Scientist: The target is a DUF2442 domain-containing protein from Saprospiraceae. The site combines an exposed strand edge, whose backbone needs hydrogen-bond partners, with a mix of greasy and charged side chains. How can a nanobody satisfy both?

The target sequence: MELIWLIKVEYVEDYKLKLFFNDNTIGIVDLRASFHGPIFEPLKEIEYFRKFKLNSWTVEWPNGADFSPEFLHSLAVQNKVELVNK

The starting nanobody: QVQLQESGGGLVQAGGSLRLSCTTSGLTSRIERLSWFRQAPGEEREFVGAIKASDGSTDYADSVKGRFTISRDNAKNTFYLQMNSLKTEDTAVYYCAAVVQDPYDPGVFEMYWGQGTQVTVSS

Structure prediction before any mutation:
Amino acid sequence: MELIWLIKVEYVEDYKLKLFFNDNTIGIVDLRASFHGPIFEPLKEIEYFRKFKLNSWTVEWPNGADFSPEFLHSLAVQNKVELVNK
Amino acid sequence: QVQLQESGGGLVQAGGSLRLSCTTSGLTSRIERLSWFRQAPGEEREFVGAIKASDGSTDYADSVKGRFTISRDNAKNTFYLQMNSLKTEDTAVYYCAAVVQDPYDPGVFEMYWGQGTQVTVSS
Repeated sequence: MELIWLIKVEYVEDYKLKLFFNDNTIGIVDLRASFHGPIFEPLKEIEYFRKFKLNSWTVEWPNGADFSPEFLHSLAVQNKVELVNK
Repeated sequence: QVQLQESGGGLVQAGGSLRLSCTTSGLTSRIERLSWFRQAPGEEREFVGAIKASDGSTDYADSVKGRFTISRDNAKNTFYLQMNSLKTEDTAVYYCAAVVQDPYDPGVFEMYWGQGTQVTVSS
């Protein structure tokens, strides 16, 4: 079993990030519905959301909020149809 | 783009010390964060510690706190992992990884990895 982590992240629009993983998965995720709990409340403000940075394995925000790489990967896989077009 | 190369690995007895180096080249002024990871055979990669380029602040995994220290030599474009009081469970391949913010698009971050260097701690 191999760890999953982000190797690249790009801001797209609104609350959407394009995520690149070490297993070569690429997907655009919409994080709007994932802001559960007090630590995520600031992210609902778009200007705060845009302050994300890539750390050693995932995206994080100045207040310490983050998402696990596995959770982000599951979202990216569900929504990667656009990149696997025929 | 950034290239990373680890060195300084080897065989050391428990209780001993070893210093790893991560030599960086390319867009090294754009490195925002340098991290050390390790992976033992059959195990998942484990975070060891990191240093922020902006202010030099460091962060360490609990398993290595007080024993390992990360530092930087800007003149040599090199980051170090000083490992003291080594234990057999510290045996692993050690990797450095750098997060780089794109110089033209601040909304883009990319991670680069070194090839790894073996550290073996014998009892």

Colleague: Every structure and outcome here comes from prediction, with nothing measured. Numbering runs sequentially along each chain, without an antibody scheme. The binder's CDR3 loop follows the strand edge, its residues 107, 109 and 111 making backbone hydrogen bonds to target Tyr11, Val9 and Ile7. CDR1 meets the target loop around Ser56. Each step modifies the parent sequence, meaning the best design so far.

Scientist: Binder Ser35 hydrogen-bonds to target Ser56. What does serine 35 to alanine do?

Colleague: It is predicted to destabilize the complex severely, leaving no reliable pose. Alanine lacks the hydroxyl, so the lost hydrogen bond is the likely cause.

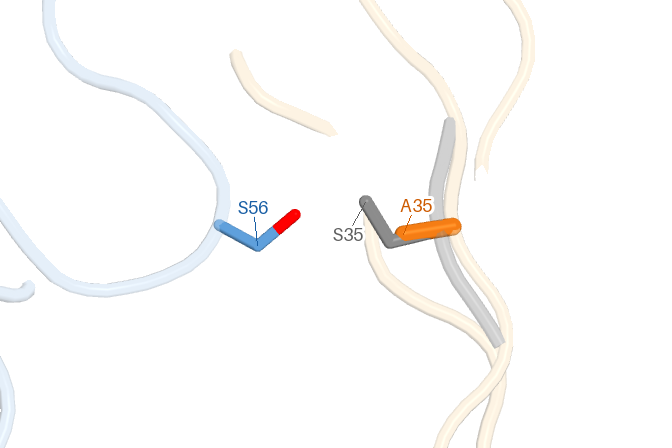
Serine 35 to alanine, overlaid on the parent pose near target Ser56, with the old side chain gray, the new one orange and the target blue. Only one of the repeated predictions is pictured each time, with dashes for its possible hydrogen bonds; only those that persist from model to model count as bonds in the text.

Scientist: What about arginine 33 to lysine with alanine 50 to leucine? Arg33 rests against target Asn55 and hydrogen-bonds to Ser56, which Ala50 in CDR2 only grazes.

Colleague: That variant is far less likely to bind, by the model, and has no clear placement. Leucine may crowd the target loop, but either mutation could be responsible.

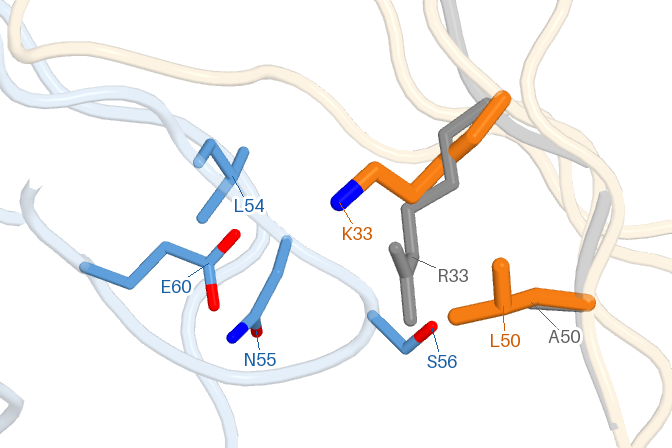
Arginine 33 to lysine and alanine 50 to leucine, overlaid on the parent pose near target Asn55 and Ser56.

Scientist: Take glycine 107 to leucine with valine 108 to threonine. Gly107 bonds to the backbone of target Tyr11, and Val108 lies against target Glu10.

Colleague: Together they are predicted to boost binding, and this becomes the parent sequence. Leu107 keeps the backbone bond and adds packing against target Tyr11, Arg50 and Phe52, while Thr108 still meets Glu10. Covering that partly aromatic patch plausibly helps, though neither mutation is tested alone.

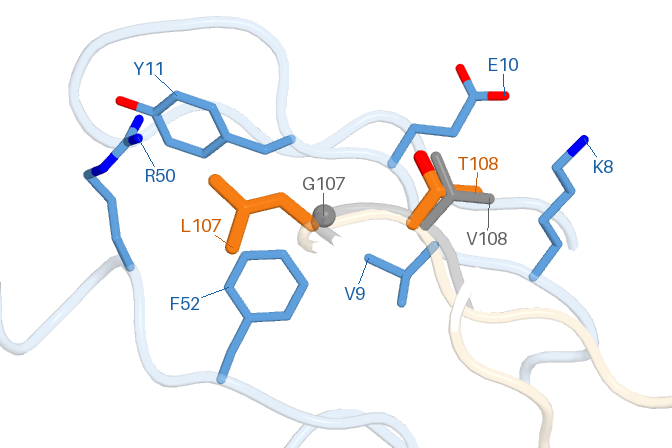
Glycine 107 to leucine and valine 108 to threonine, with target Glu10, Tyr11, Arg50 and Phe52.

Scientist: Next come valine 99 to leucine, leucine 107 to serine and phenylalanine 109 to isoleucine. Val99 touches target Leu54, Leu107 covers the Tyr11 patch, and Phe109 sits among target Val9, Phe52, Lys53 and Leu54.

Colleague: Predicted binding diminishes sharply, and no convincing pose remains. Three hydrophobic contacts change in shape or polarity at once, so the cause cannot be narrowed to one.

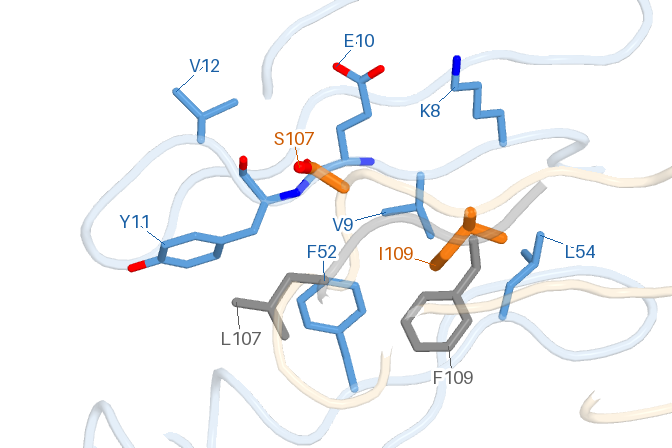
Phenylalanine 109 to isoleucine and leucine 107 to serine, overlaid on the parent pose near target Val9, Tyr11, Phe52 and Leu54.

Scientist: And valine 99 to threonine with leucine 107 to glycine, at those same contacts with target Leu54 and the Tyr11 patch?

Colleague: By the model, this is much less likely to bind, and its position is uncertain. The starting design accommodates glycine at 107, which casts some suspicion on a polar threonine beside Leu54, but losing the leucine may also contribute.

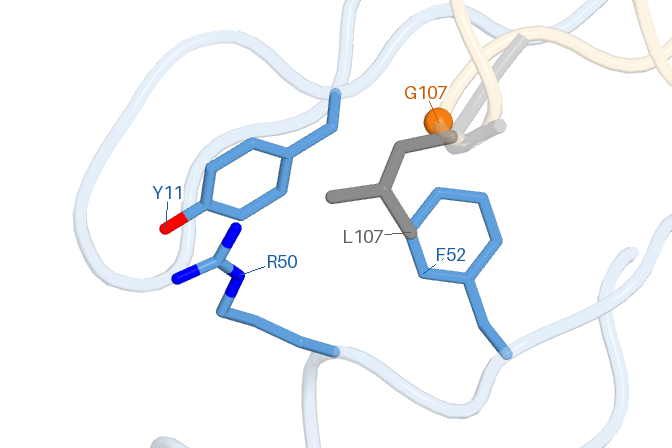
Leucine 107 to glycine, with target Tyr11, Arg50 and Phe52.

Scientist: In the parent sequence, Glu110 lies along target Lys8 and forms a salt bridge with it. How does glutamate 110 to aspartate fare?

Colleague: It is predicted to diminish binding. Both the packing and the salt bridge survive, so the contacts do not explain the loss. Perhaps the shorter side chain reaches the lysine less comfortably.

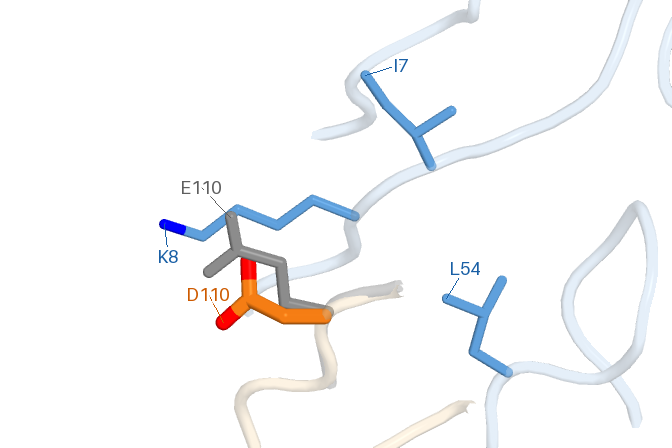
Glutamate 110 to aspartate, with target Ile7, Lys8 and Leu54.

Scientist: What about phenylalanine 109 to methionine, where the ring meets target Val9, Phe52, Lys53 and Leu54?

Colleague: Predicted binding is about unchanged, and the parent sequence keeps phenylalanine. Methionine touches the same residues and preserves the backbone bond to Val9. A long, flexible hydrophobic chain can apparently stand in for the ring.

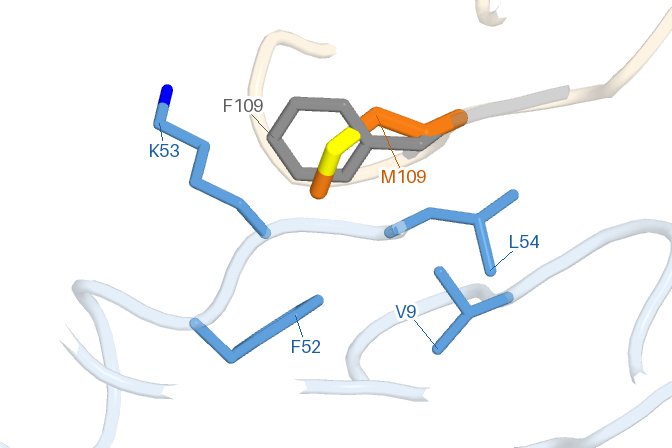
Phenylalanine 109 to methionine, with target Val9, Phe52, Lys53 and Leu54.

Scientist: This step combines glutamate 32 to glutamine, threonine 108 to leucine and phenylalanine 109 to valine. Glu32 forms a salt bridge with target Lys53, Thr108 touches target Glu10, and Phe109 occupies that pocket by Val9.

Colleague: The combination is predicted to destabilize the complex greatly, with no dependable pose. Valine may be too short to fill the pocket, although its effect is mixed with the others.

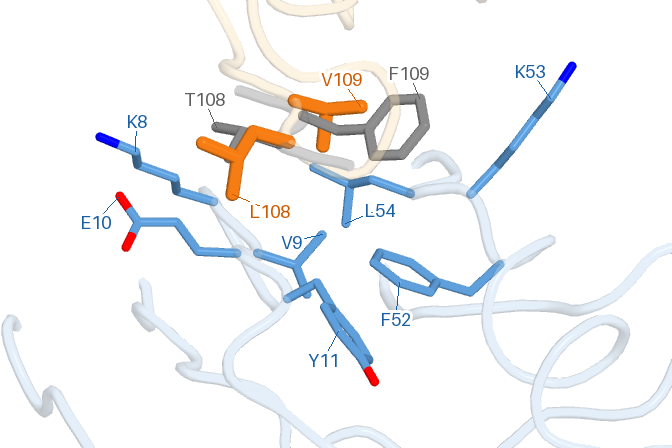
Phenylalanine 109 to valine and threonine 108 to leucine, overlaid on the parent pose near target Val9, Glu10 and Phe52.

Scientist: Consider arginine 33 to leucine, threonine 108 to lysine and phenylalanine 109 to tryptophan. The old residues meet the target's Ser56 loop, Glu10 and Val9 pocket, respectively.

Colleague: Binding becomes far less likely, by the model, which settles on no arrangement. Tryptophan might overfill the pocket, and leucine's side chain cannot hydrogen-bond to the loop. Any attraction between the new lysine and Glu10 seems insufficient to compensate.

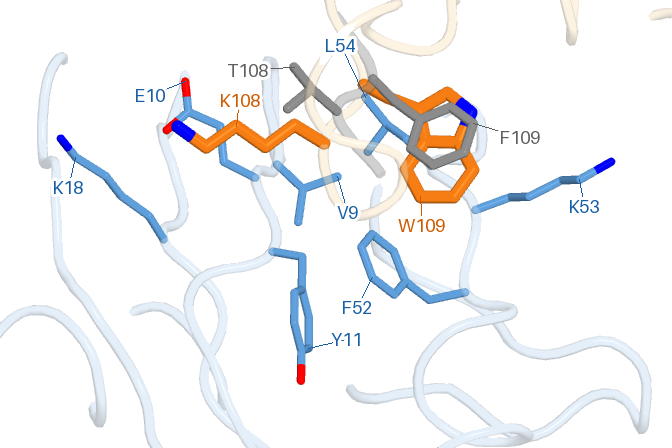
Phenylalanine 109 to tryptophan and threonine 108 to lysine, overlaid on the parent pose near target Val9, Glu10 and Phe52.

Scientist: What does arginine 33 to asparagine do alone, given arginine's contacts with target Asn55 and Ser56?

Colleague: It is predicted to stabilize the complex and joins the parent sequence. Asn33 keeps the hydrogen bond to Ser56 but gives up the packing on Asn55, and binder Lys52 gains a salt bridge to target Glu60. Removing a long, positive neighbor may free that lysine to pair.

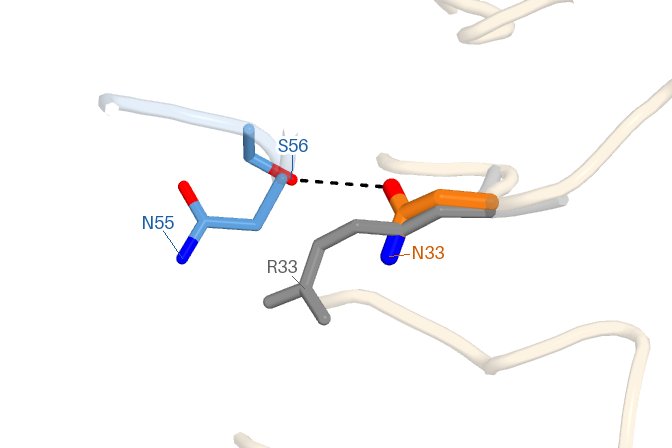
Arginine 33 to asparagine, with target Asn55 and Ser56.

Scientist: How about phenylalanine 109 to serine with glutamate 110 to aspartate, at the target's Val9 pocket and Lys8?

Colleague: The pair is predicted to diminish binding steeply, and no pose can be trusted. Aspartate alone costs less in the earlier step, suggesting that a small polar serine suits the hydrophobic pocket poorly.

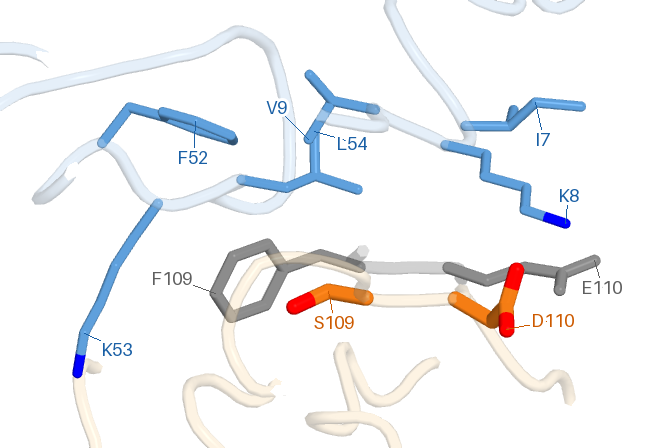
Phenylalanine 109 to serine and glutamate 110 to aspartate, with target Lys8, Val9 and Phe52.

Scientist: Now threonine 108 to glutamine, glutamate 110 to tryptophan and methionine 111 to leucine. Thr108 and Glu110 contact target Glu10 and Lys8, while Met111 nestles against target Ile7 and Ser56.

Colleague: The modelled complex is strongly destabilized, with no well-defined interface. Tryptophan cannot form the salt bridge, and branched leucine may fit differently from methionine, but their shares are unknown.

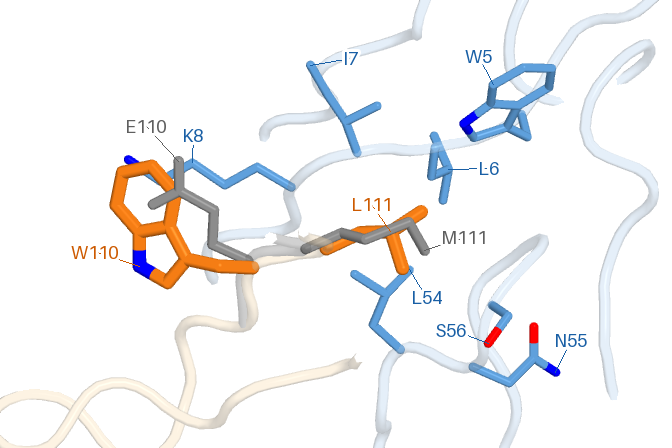
Methionine 111 to leucine and glutamate 110 to tryptophan, with target Ile7, Lys8 and Ser56.

Scientist: What follows from alanine 50 to serine, threonine 108 to serine and glutamate 110 to glycine? They start out brushing target Ser56, resting on Glu10 and pairing with Lys8, respectively.

Colleague: The variant is less likely to bind, by the model, though it still docks. Ser50 grazes Ser56 as before, while Ser108 and Gly110 only skim the target. The lost salt bridge and thinner packing probably account for the decline.

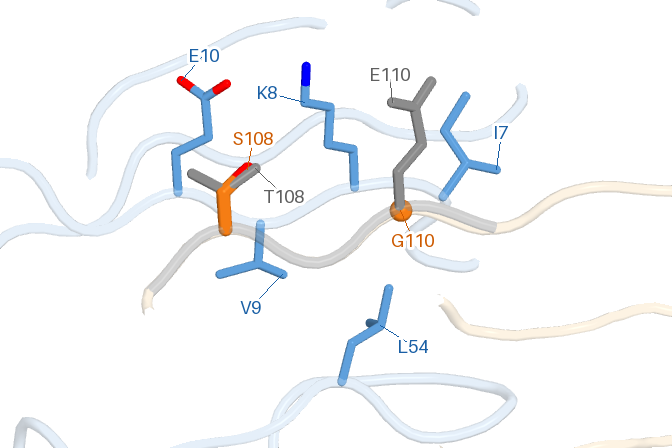
Glutamate 110 to glycine and threonine 108 to serine, with target Lys8, Val9 and Glu10.

Scientist: Binder Leu107 covers the target's Tyr11 patch and bonds to its backbone. What about leucine 107 to proline?

Colleague: A large destabilization is predicted, leaving the pose unresolved. Proline has no amide hydrogen to donate and restricts the backbone, so it probably disrupts strand pairing as well as packing.

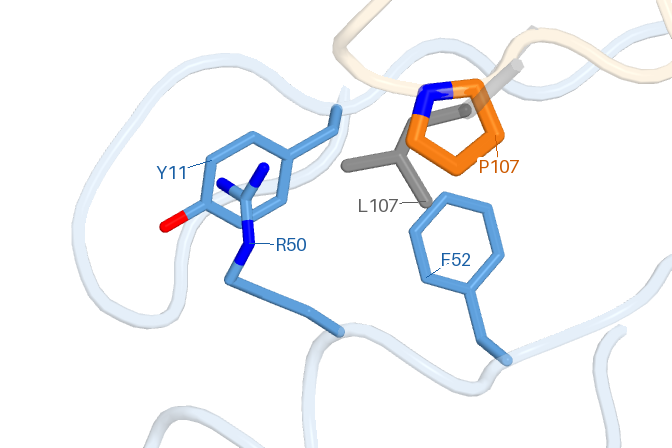
Leucine 107 to proline, with target Tyr11, Arg50 and Phe52.

Scientist: Take glutamate 32 to glutamine, serine 35 to threonine and alanine 53 to leucine. Glu32 lies against target Lys53 in a salt bridge, Ser35 hydrogen-bonds to target Ser56, and binder Ala53 has no consistent target contact.

Colleague: This set is predicted to boost binding, and all three enter the parent sequence. Gln32 hydrogen-bonds to Lys53, Thr35 keeps the Ser56 bond and adds packing there, and Leu53 still lacks a steady partner. Binder Asn33 shifts its hydrogen bond from Ser56 to the backbone of target Leu54, and binder Phe37 loses contact with Ser56. Threonine's extra methyl may tighten the fit, but no single mutation can take the credit.

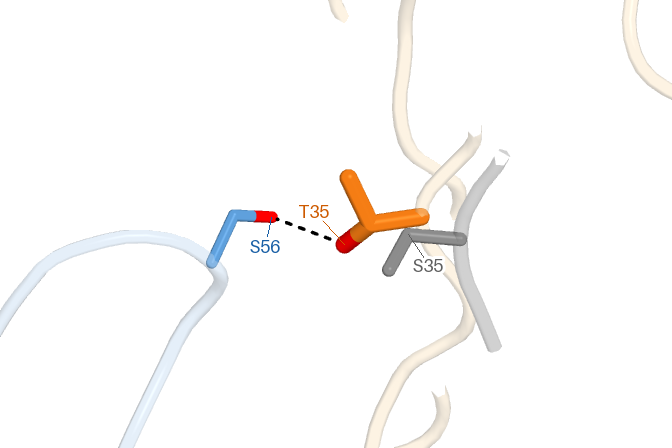
Serine 35 to threonine, with target Ser56.

Scientist: What about leucine 107 to asparagine, threonine 108 to asparagine and methionine 111 to arginine? The old side chains cover the target's Tyr11 patch, Glu10, and Ile7 with Ser56.

Colleague: By the model, the nanobody is far less likely to bind and finds no secure position. Two hydrophobic contacts turn polar, and burying a charge beside Ile7 could be especially costly.

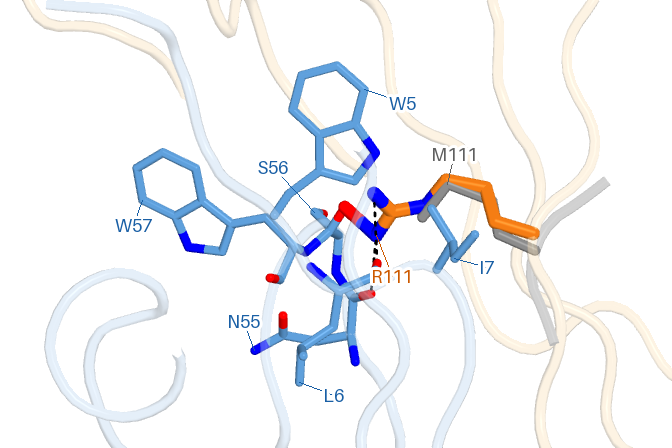
Methionine 111 to arginine, with target Trp5, Ile7, Ser56 and Trp57.

Scientist: And glutamate 110 to proline, at the salt bridge with target Lys8?

Colleague: It is predicted to diminish binding drastically, with no credible pose. The earlier glycine variant also lacks the bridge yet still docks, so proline probably distorts the paired backbone too.

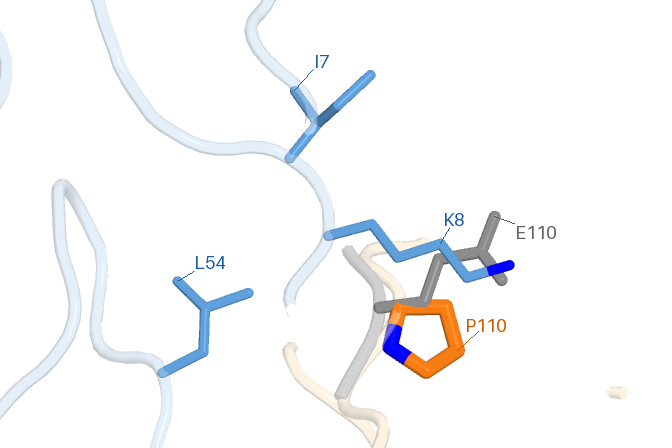
Glutamate 110 to proline, overlaid on the parent pose near target Ile7, Lys8 and Leu54.

Scientist: Consider threonine 108 to phenylalanine, phenylalanine 109 to tryptophan and glutamate 110 to tyrosine, at the contacts with target Glu10, the Val9 pocket and Lys8.

Colleague: These are predicted to destabilize the complex heavily, and the placement becomes unreliable. Three larger aromatic side chains may crowd the strand while removing its salt bridge.

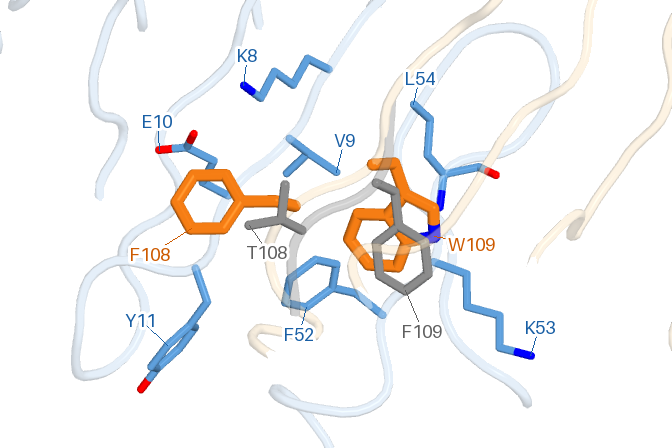
Phenylalanine 109 to tryptophan and threonine 108 to phenylalanine, overlaid on the parent pose near target Val9, Glu10 and Phe52.

Scientist: Which design is best overall?

Colleague: The one carrying Gln32, Asn33, Thr35, Leu53, Leu107 and Thr108. By the model, it is far more likely to bind than the start, and its interface is predicted with confidence.

Its sequence: QVQLQESGGGLVQAGGSLRLSCTTSGLTSRIQNLTWFRQAPGEEREFVGAIKLSDGSTDYADSVKGRFTISRDNAKNTFYLQMNSLKTEDTAVYYCAAVVQDPYDPLTFEMYWGQGTQVTVSS

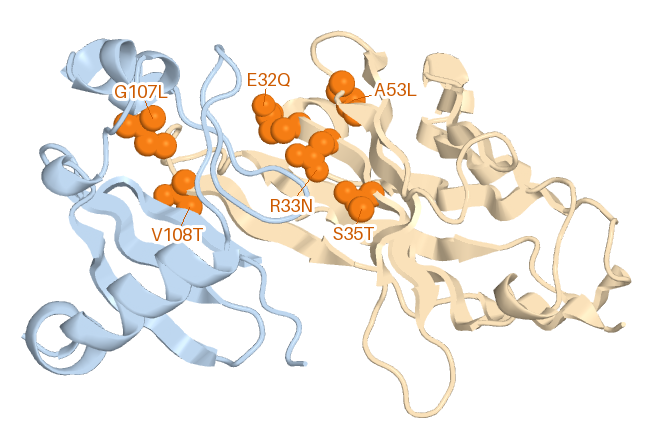
The final complex, with the target pale blue, the binder pale orange and the side chains that differ from the start as orange spheres.

Scientist: So what does this target want from a binder?

Colleague: The predictions favor a CDR3 strand whose backbone pairs with the target at binder positions 107, 109 and 111. Along it, they favor leucine at 107 over target Tyr11 and Phe52, phenylalanine or methionine at 109 in the Val9 pocket, and glutamate at 110 reaching target Lys8. Binder Val99, Thr108 and Met111 complete the packing, though none is varied alone.

At the target's Lys53 to Ser56 loop, they favor neutral hydrogen-bonding side chains: asparagine at 33, a hydroxyl at 35 and, less certainly, glutamine at 32. Binder Lys52 pairs with target Glu60, while framework Phe37 and Phe47 cover target Trp57 and framework Arg45 meets target Trp5.

The predictions argue against proline in the pairing strand, a shorter acid at 110 and losing the hydroxyl at 35. More tentatively, since the evidence comes from combined mutations, they disfavor small, beta-branched or oversized residues at 109 and polar ones at 99, 107 and 111.